# Design review: an antibody Fv against a bacterial GIY-YIG nuclease family protein

The starting design was an antibody Fv modelled against a largely helical surface of a bacterial GIY-YIG nuclease family protein, with its light chain supplying most of the interface.

Target sequence: MFWVYILQCSDKSYYTGQTDNLEKRLTQHQDKMIPGCYTSTRLPIQLKFSQEFMSREEALNAERQIKGWSRRKKEALINGDWQALSDYSKRKN

Starting design: VH: QVQLQQWGAGLLKPSETLSLTCAVYGGSFSRYNKSWIRQPPGKGLEWIGEIKPSGSTNYNPSLKSRVTMSVDTSKNQFSLKVSSVTAADTAVYFCARILKSRGLDDVWGKGTTVTVSS VL: QSVLTQPPSASGTPGQRVSISCSGSSSSPIFYAVWWYQQLPGTAPKLLIFQNNKRPSGVPDRFSGSKSGTSASLAISGLRSEDEADYYCAAYDVLADRWVFGTGTKVTVL

Modelled complex:
Amino acid sequence: MFWVYILQCSDKSYYTGQTDNLEKRLTQHQDKMIPGCYTSTRLPIQLKFSQEFMSREEALNAERQIKGWSRRKKEALINGDWQALSDYSKRKN
Amino acid sequence: QVQLQQWGAGLLKPSETLSLTCAVYGGSFSRYNKSWIRQPPGKGLEWIGEIKPSGSTNYNPSLKSRVTMSVDTSKNQFSLKVSSVTAADTAVYFCARILKSRGLDDVWGKGTTVTVSS
Amino acid sequence: QSVLTQPPSASGTPGQRVSISCSGSSSSPIFYAVWWYQQLPGTAPKLLIFQNNKRPSGVPDRFSGSKSGTSASLAISGLRSEDEADYYCAAYDVLADRWVFGTGTKVTVL
């Protein structure tokens, strides 16, 4: 199993990541065990969202898309506001 | 209480354009996503697409090349067109207001049977 | 393309509990929240459960929903003859920005 997650940092900013072991990865963030990571200077962190995926490819694709979302769209996901998620999704094709 | 009433031609020949209209009564028109869903005889539900409050449209990729949705805000109406129909487009077509995050009920039209003859 | 898979049928006797599964499949199973619909013969679908486990006003508490990971379930406790219908899960795929309906389950009351 694979996970995509969103952390809220001490400065209220959000961090989006992907892992194959969510509990281990959260411990690594809290203990500053990830060199150069955005979160290492913004502790404590709080888990705000996580979602399982059956494949790494799907998890990576989801992570890349969610990373690109606006703050308000990430907050809509965290709060379970699916109407706002729909409202904030504008596609120009 | 919000109600959806729908109408349009129910019998079409192959290659014609399906055209359906749905009117919203007793509630806000512009604030909600406006959706079309179809159900072929004896089959499951298929989402066709939606118009968001912003006016942006979003269509099922399998139908996108043939589908157009539009609104008439002066009449609180929204419409579906499906071009170049075949027998595979025979279905009951529902208009709906599907709420994603509120406790208010979804509102669905009663359905319009569309048959594509040979 | 996202698909929500349900068993094609389920059955029980009056008073029993019936459960219907709904699972994301293969290529894009982003499965944030699930809706459940009941469709009586010849009628439009009726919402039973929204956002995994919430009931609209007027839906009896013998209908309940749950979600775990990429799988969701609708349970009907105290099964009654009027519960004989088709049941569909649905999800809003936030990455694809579209609705996906499940394959449907016919519930038969024996």

The prefixes H: and L: mark the binder's heavy and light chains, and unprefixed residues belong to the target. Numbering is sequential along each chain. Nothing was measured experimentally, and all structures and binding effects are computational predictions.

The light chain gathered L:Tyr32, L:Ala33, L:Trp35, L:Gln51 and L:Val94 around the target's Trp82. In CDR-L3, L:Leu95 lay against Ala62, Gln65 and Trp69, while CDR-L1 made backbone hydrogen bonds to Glu58. The heavy chain held a more polar stretch, with H:Asn33 hydrogen-bonded to Gln83, and H:Lys52 and H:Lys100 to Ser86.

## Variant 1

When H:K52Y, L:F31L and L:L95F were put into the binder, predicted affinity fell sharply. H:Lys52 in CDR-H2 had bonded to the backbone of Ser86 and Ser89, L:Phe31 had grazed Gln51, and L:Leu95 had packed beside Trp69. The variant could not be placed reliably, so its contacts could not single out a cause. The starting design remained the baseline.

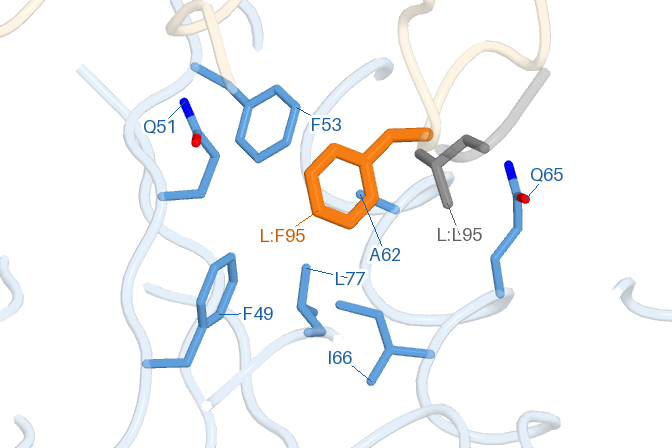
L:L95F near target Ala62, Gln65 and Ile66, with the old side chain gray, the new one orange and target residues blue. Here and below, any dashes link polar atoms that lie close in one sampled model; only those that persist from model to model count as bonds in the text.

## Variant 2

Incorporating H:S56Y, L:Y32W and L:D97G was predicted to reduce affinity. H:Tyr56 found new packing on Lys90, Arg91 and Lys92, and L:Trp32 added Phe53 and Ile66 to the tyrosine's partners. However, L:Gly97 gave up the aspartate's contacts with Ser89 and Arg91, and H:Lys100 lost its hydrogen bond to Ser86. Those losses may have outweighed the added aromatic surface, or the bulk may itself have been a cost.

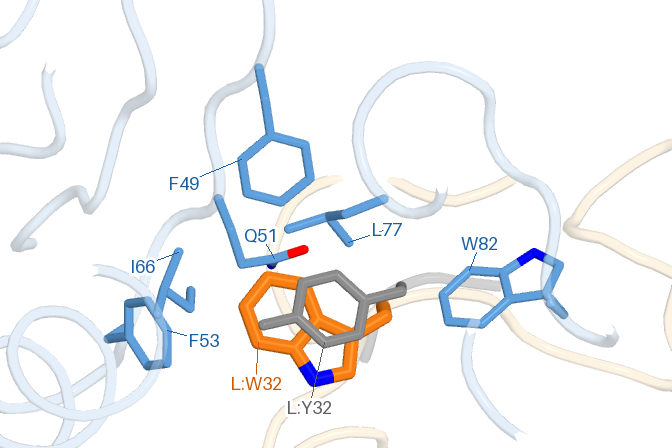
L:Y32W with target Phe49, Gln51, Phe53, Ile66 and Trp82.

## Variant 3

The model's output for H:K100I, L:S26H and L:F31S was impaired binding. In CDR-H3, H:Ile100 still packed on Trp82 and Gln83 and gained a backbone hydrogen bond to Gln83, but it lacked the lysine's reach and amine and no longer engaged Ser86. L:His26 only brushed Glu58, as serine had, and L:Ser31 lost a marginal contact with Gln51. Releasing Ser86 was a plausible cause, though it was not isolated.

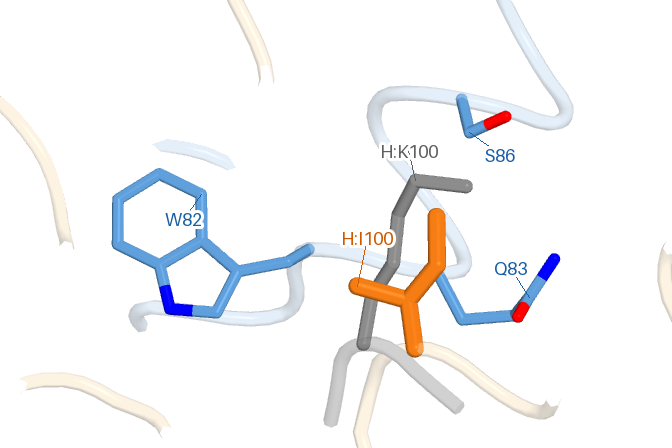
H:K100I with target Trp82, Gln83 and Ser86.

## Variant 4

Next to the baseline, the variant with H:N33D, L:Y32A and L:Y92L was predicted to bind about equally well. H:Asp33 kept the bond to Gln83 but brought a negative charge close to Asp87. L:Ala32 retained Trp82 while dropping Phe49 and Gln51, and L:Leu92 traded packing on Ser86 for a glancing contact with Trp82. New hydrogen bonds from H:Thr57 to Asn93 and from L:Asp97 to Ser86 may have compensated. The baseline was kept.

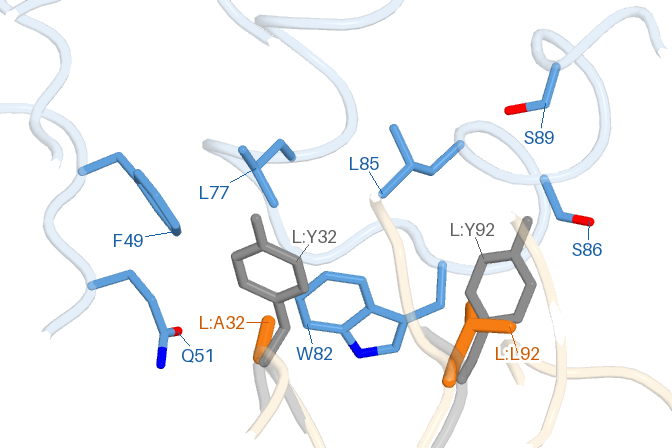
L:Y32A and L:Y92L with target Phe49, Gln51, Trp82 and Ser86.

## Variant 5

The binder bearing H:S54I, L:Y32G and L:V94Y was predicted to stick far worse than the baseline. H:Ser54 had made no lasting contact, whereas L:Tyr32 had packed on Phe49, Gln51 and Trp82, and L:Val94 on Trp69, Trp82 and Leu85. Tyrosine may have been too large for the valine's site, and glycine may have loosened CDR-L1, but no dependable pose emerged to check either idea.

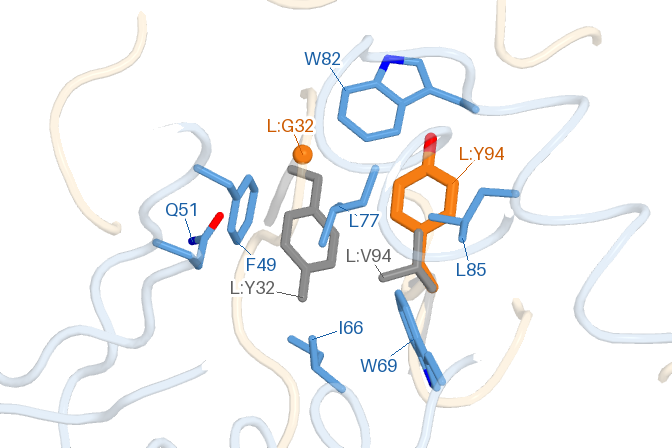
L:V94Y and L:Y32G with target Phe49, Trp69, Trp82 and Leu85.

## Variant 6

After H:L99P, L:P29F and L:Y92L, computed affinity was much lower. H:Leu99 and L:Pro29 had only skimmed Gln83 and Glu58, respectively, and the new binding mode was uncertain. Since variant 4 had tolerated L:Y92L, suspicion fell on adding one proline and removing another, either of which can reshape a loop.

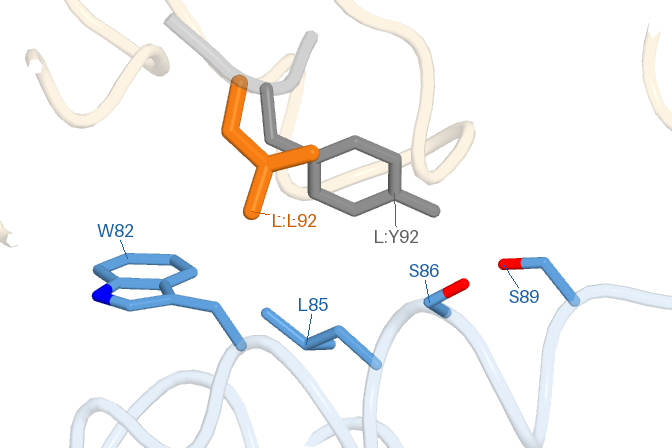
L:Y92L, with the variant laid onto the earlier design's pose, beside target Trp82, Leu85, Ser86 and Ser89.

## Variant 7

When H:R102K, L:F31L and L:L95F were put into the binder, predicted affinity rose. L:Phe95 kept the leucine's contacts with Ala62, Gln65 and Trp69 and also reached Ile66. Neither residue at H:102 engaged the target steadily, and L:31 still only grazed Gln51, so fuller hydrophobic packing at L:95 was the likeliest explanation. Both light-chain replacements had also appeared in variant 1, which pointed to H:K52Y as the liability there. This variant became the baseline.

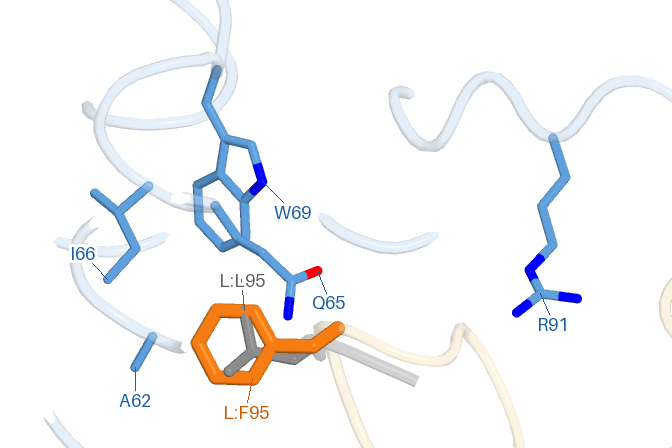
L:L95F with target Ala62, Gln65, Ile66 and Trp69.

## Variant 8

Incorporating L:V94W alone was predicted to reduce affinity severely. The valine had sat against Trp69 and Trp82, and with tryptophan no trustworthy pose was found. Together with variant 5, this suggested that the site had room for a compact hydrophobic side chain but not for a large ring.

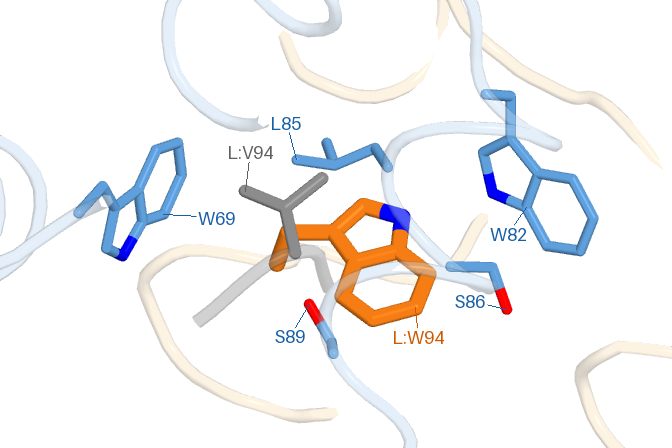
L:V94W with target Trp69, Trp82 and Leu85.

## Variant 9

For H:N33D, H:K52Y and L:Y32S, the model returned greatly impaired binding. In the baseline, H:Asn33 bonded to Gln83, H:Lys52 bonded to the Ser86 backbone, and L:Tyr32 packed on Phe49, Gln51 and Trp82. The new complex was too uncertain to interpret, but tyrosine at H:52 had again accompanied a large loss.

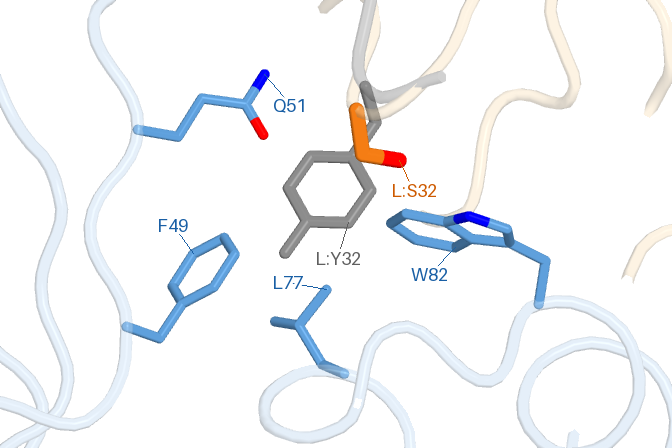
L:Y32S with target Phe49, Gln51, Leu77 and Trp82.

## Variant 10

Compared with the baseline, the variant with H:N33D, H:K52Y and L:Y92L was predicted to bind far worse. H:Tyr52 packed on Lys90 instead of bonding to the Ser86 backbone. L:Leu92 also let go of Ser86, and H:Leu99 stopped packing on Gln83. H:Asp33 kept its bond to Gln83 and formed a salt bridge with Lys90, although it lay near the like-charged Asp87. The lysine amine at H:52, a good donor to backbone carbonyls, appeared to matter more than these gains at Lys90.

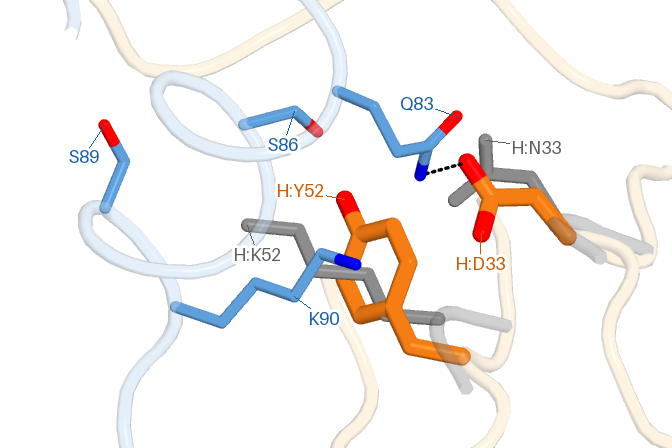
H:N33D and H:K52Y with target Gln83, Ser86, Ser89 and Lys90.

## Variant 11

The binder bearing L:S28N was expected to stick about as well as the baseline. The backbone hydrogen bond from L:28 to Glu58 disappeared, and L:Tyr32 left Gln51, while L:Leu31 settled onto Gln51 and Phe53. CDR-L1 seemed to exchange contacts of similar worth, and the replacement was not kept.

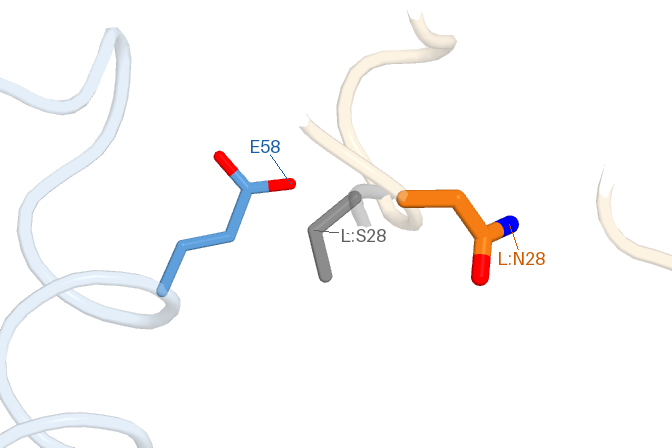
L:S28N with target Glu58.

## Variant 12

After L:F95M, predicted affinity was lower. Methionine held Gln65 and Trp69 but lost Ala62 and Ile66. Elsewhere, L:Tyr32 came away from Gln51 and Trp82, while L:Leu31 gained Phe53. This single replacement supported the view that a rigid phenyl ring filled the helical patch better than a flexible chain.

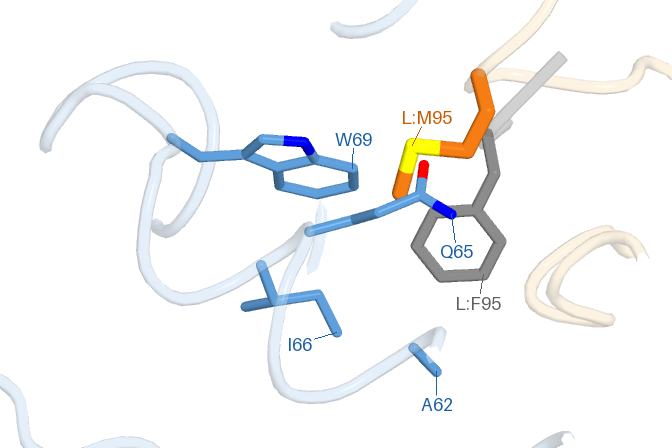
L:F95M with target Ala62, Gln65, Ile66 and Trp69.

## Variant 13

The model's output for H:K100N, L:P29V and L:Q51D was essentially unaltered binding. H:Asn100 surrendered the lysine's hold on Gln83 and Ser86 and merely brushed Trp82. L:Asp51 and L:Ala33 lost Trp82, and L:Val29, like the proline, had no stable partner. The binder shifted, however, so that H:Asn33 bonded to Ser86 and L:Ser27 met Phe53 and the Met54 backbone, perhaps offsetting the losses. The baseline was unchanged.

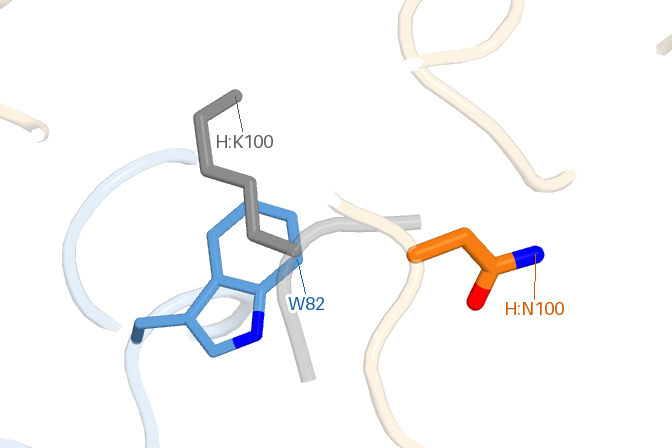
H:K100N beside target Trp82, with the old binder laid onto the new pose.

## Variant 14

When H:T57S, L:Y32T and L:Y92A were put into the binder, computed affinity fell steeply. H:Thr57 had made a backbone hydrogen bond to Asn93, L:Tyr32 had covered Phe49, Gln51 and Trp82, and L:Tyr92 had rested on Ser86. Without a credible pose, the cause stayed unresolved. Variant 4 had tolerated losing both tyrosines, so one possibility was that alanine was too small at L:92.

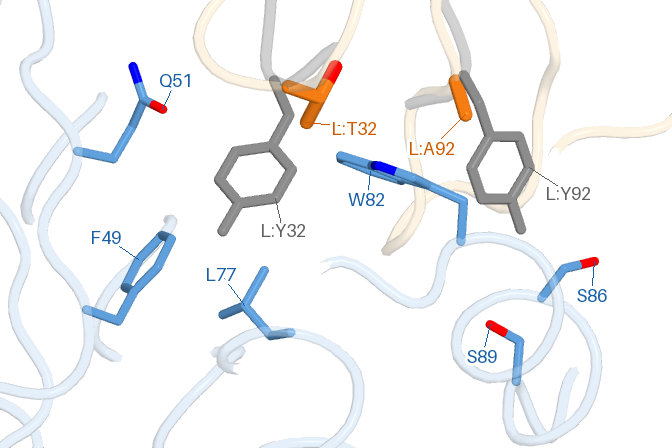
L:Y32T and L:Y92A, with the variant laid onto the earlier design's pose, beside target Phe49, Gln51, Trp82 and Ser86.

## Variant 15

Incorporating L:I30L was predicted to leave affinity about the same. The isoleucine had lightly touched Phe53, and leucine packed on Gln51 instead. Swapping similar hydrophobic side chains apparently mattered little here, and the replacement was not carried forward.

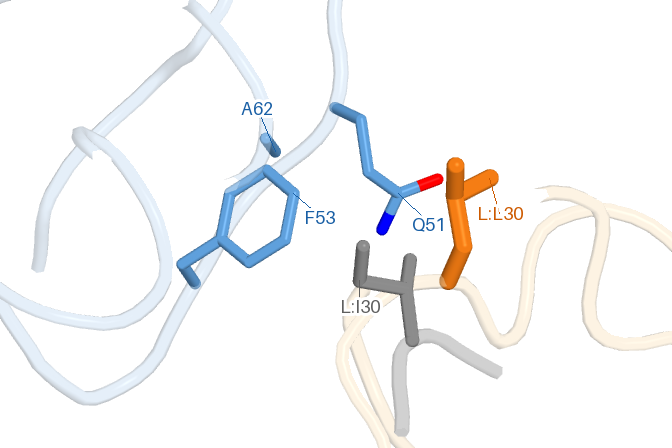
L:I30L with target Gln51, Phe53 and Ala62.

## Variant 16

Next to the baseline, the variant with H:N33D, L:Q51D and L:Y92L was predicted to bind better. In CDR-L2, L:Asp51 kept the glutamine's packing on Trp82 and added a hydrogen bond, plausibly to the indole NH. H:Asp33 held Gln83 despite the nearby Asp87. L:Leu92 largely withdrew from Ser86 while L:Asp97 packed on and bonded to it, and H:Leu99 lost its packing on Gln83.

The new hydrogen bonds may have driven the gain, but no replacement was isolated, and L:Asp51 had made no such bond in variant 13. All three replacements entered the baseline.

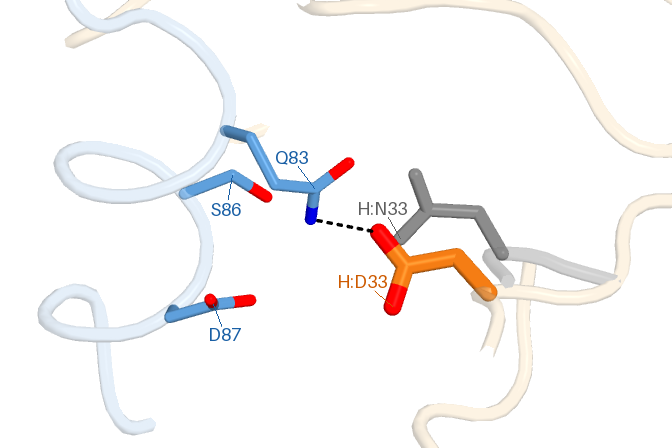
H:N33D with target Gln83, Ser86 and Asp87.

## Variant 17

The binder bearing L:Y32S was predicted to stick better than the baseline. Serine kept Trp82 but gave up Phe49, Gln51 and Leu77, and L:Asp51 lost its hold on Trp82. In return, L:Pro29 packed on Phe53 and the framework residue L:Thr70 on Glu52. The smaller side chain may have let the light chain settle against that target strand, although the contacts alone did not clearly explain the gain. Variant 9 had carried the same replacement, but alongside H:K52Y. L:Y32S was kept.

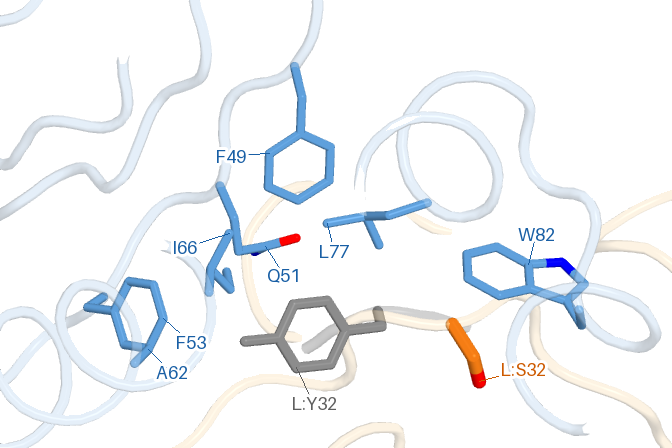
L:Y32S with target Phe49, Gln51, Phe53, Leu77 and Trp82.

## Variant 18

After H:N58D, L:S27T and L:D97M, modelled affinity was about the same. H:Asp58 formed a salt bridge with Lys90, where asparagine had only skimmed Lys92, and L:Thr27 replaced packing on Glu58 with a backbone hydrogen bond. L:Met97 packed on Leu85 and Ser86 and made a backbone bond to Lys90, but lost the aspartate's bond to Ser86. Gains and losses seemed to cancel, and none of the replacements was kept.

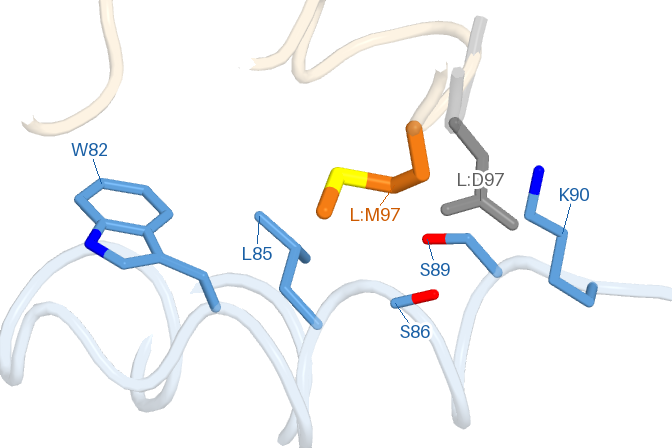
L:D97M with target Leu85, Ser86, Ser89 and Lys90.

## The final design

Variant 17 was the best design overall and was predicted to bind far better than the start, in a confidently modelled pose. It carried H:N33D, H:R102K, L:F31L, L:Y32S, L:Q51D, L:Y92L and L:L95F.

Final design: VH: QVQLQQWGAGLLKPSETLSLTCAVYGGSFSRYDKSWIRQPPGKGLEWIGEIKPSGSTNYNPSLKSRVTMSVDTSKNQFSLKVSSVTAADTAVYFCARILKSKGLDDVWGKGTTVTVSS VL: QSVLTQPPSASGTPGQRVSISCSGSSSSPILSAVWWYQQLPGTAPKLLIFDNNKRPSGVPDRFSGSKSGTSASLAISGLRSEDEADYYCAALDVFADRWVFGTGTKVTVL

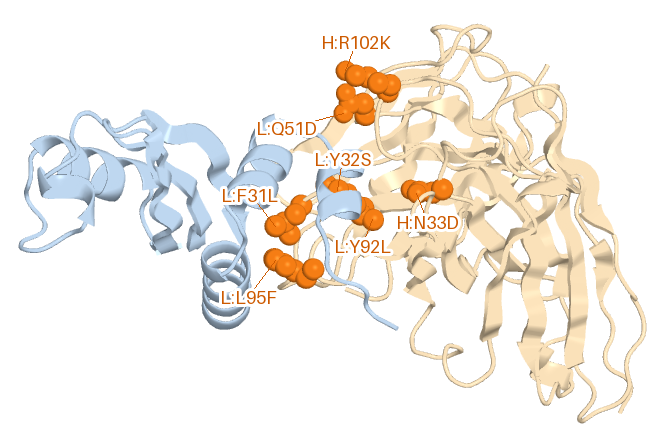
The whole final complex, with the target pale blue, the binder pale orange and side chains that differ from the start as orange spheres.

## What this target wants from a binder

The predictions favored a closely fitted hydrophobic center. Phenylalanine at L:95 covered Ala62, Gln65, Ile66 and Trp69 more fully than leucine or methionine, while compact L:Val94 fitted against Trp69, Trp82 and Leu85. L:Ser32, L:Ala33, L:Trp35 and H:Lys100 completed the packing around Trp82. At L:32, serine outperformed tyrosine in the only direct comparison.

Along the polar stretch, the predictions favored hydrogen-bonding side chains: lysine at H:52 for the Ser86 backbone, aspartate at L:97 for Ser86, and aspartate or asparagine at H:33 for Gln83. L:Asp51 and L:Leu92 were favored only as part of a group. Conservative replacements at L:28 and L:30 were neutral, as were the combinations containing L:Met97 or H:Asn100.

The predictions argued most clearly against large aromatics at L:94 and tyrosine at H:52. Glycine at L:32 or L:97, alanine at L:92, proline at H:99 and phenylalanine at L:29 also accompanied losses, though only in combinations. Added contacts, including salt bridges to Lys90, did not reliably raise predicted affinity.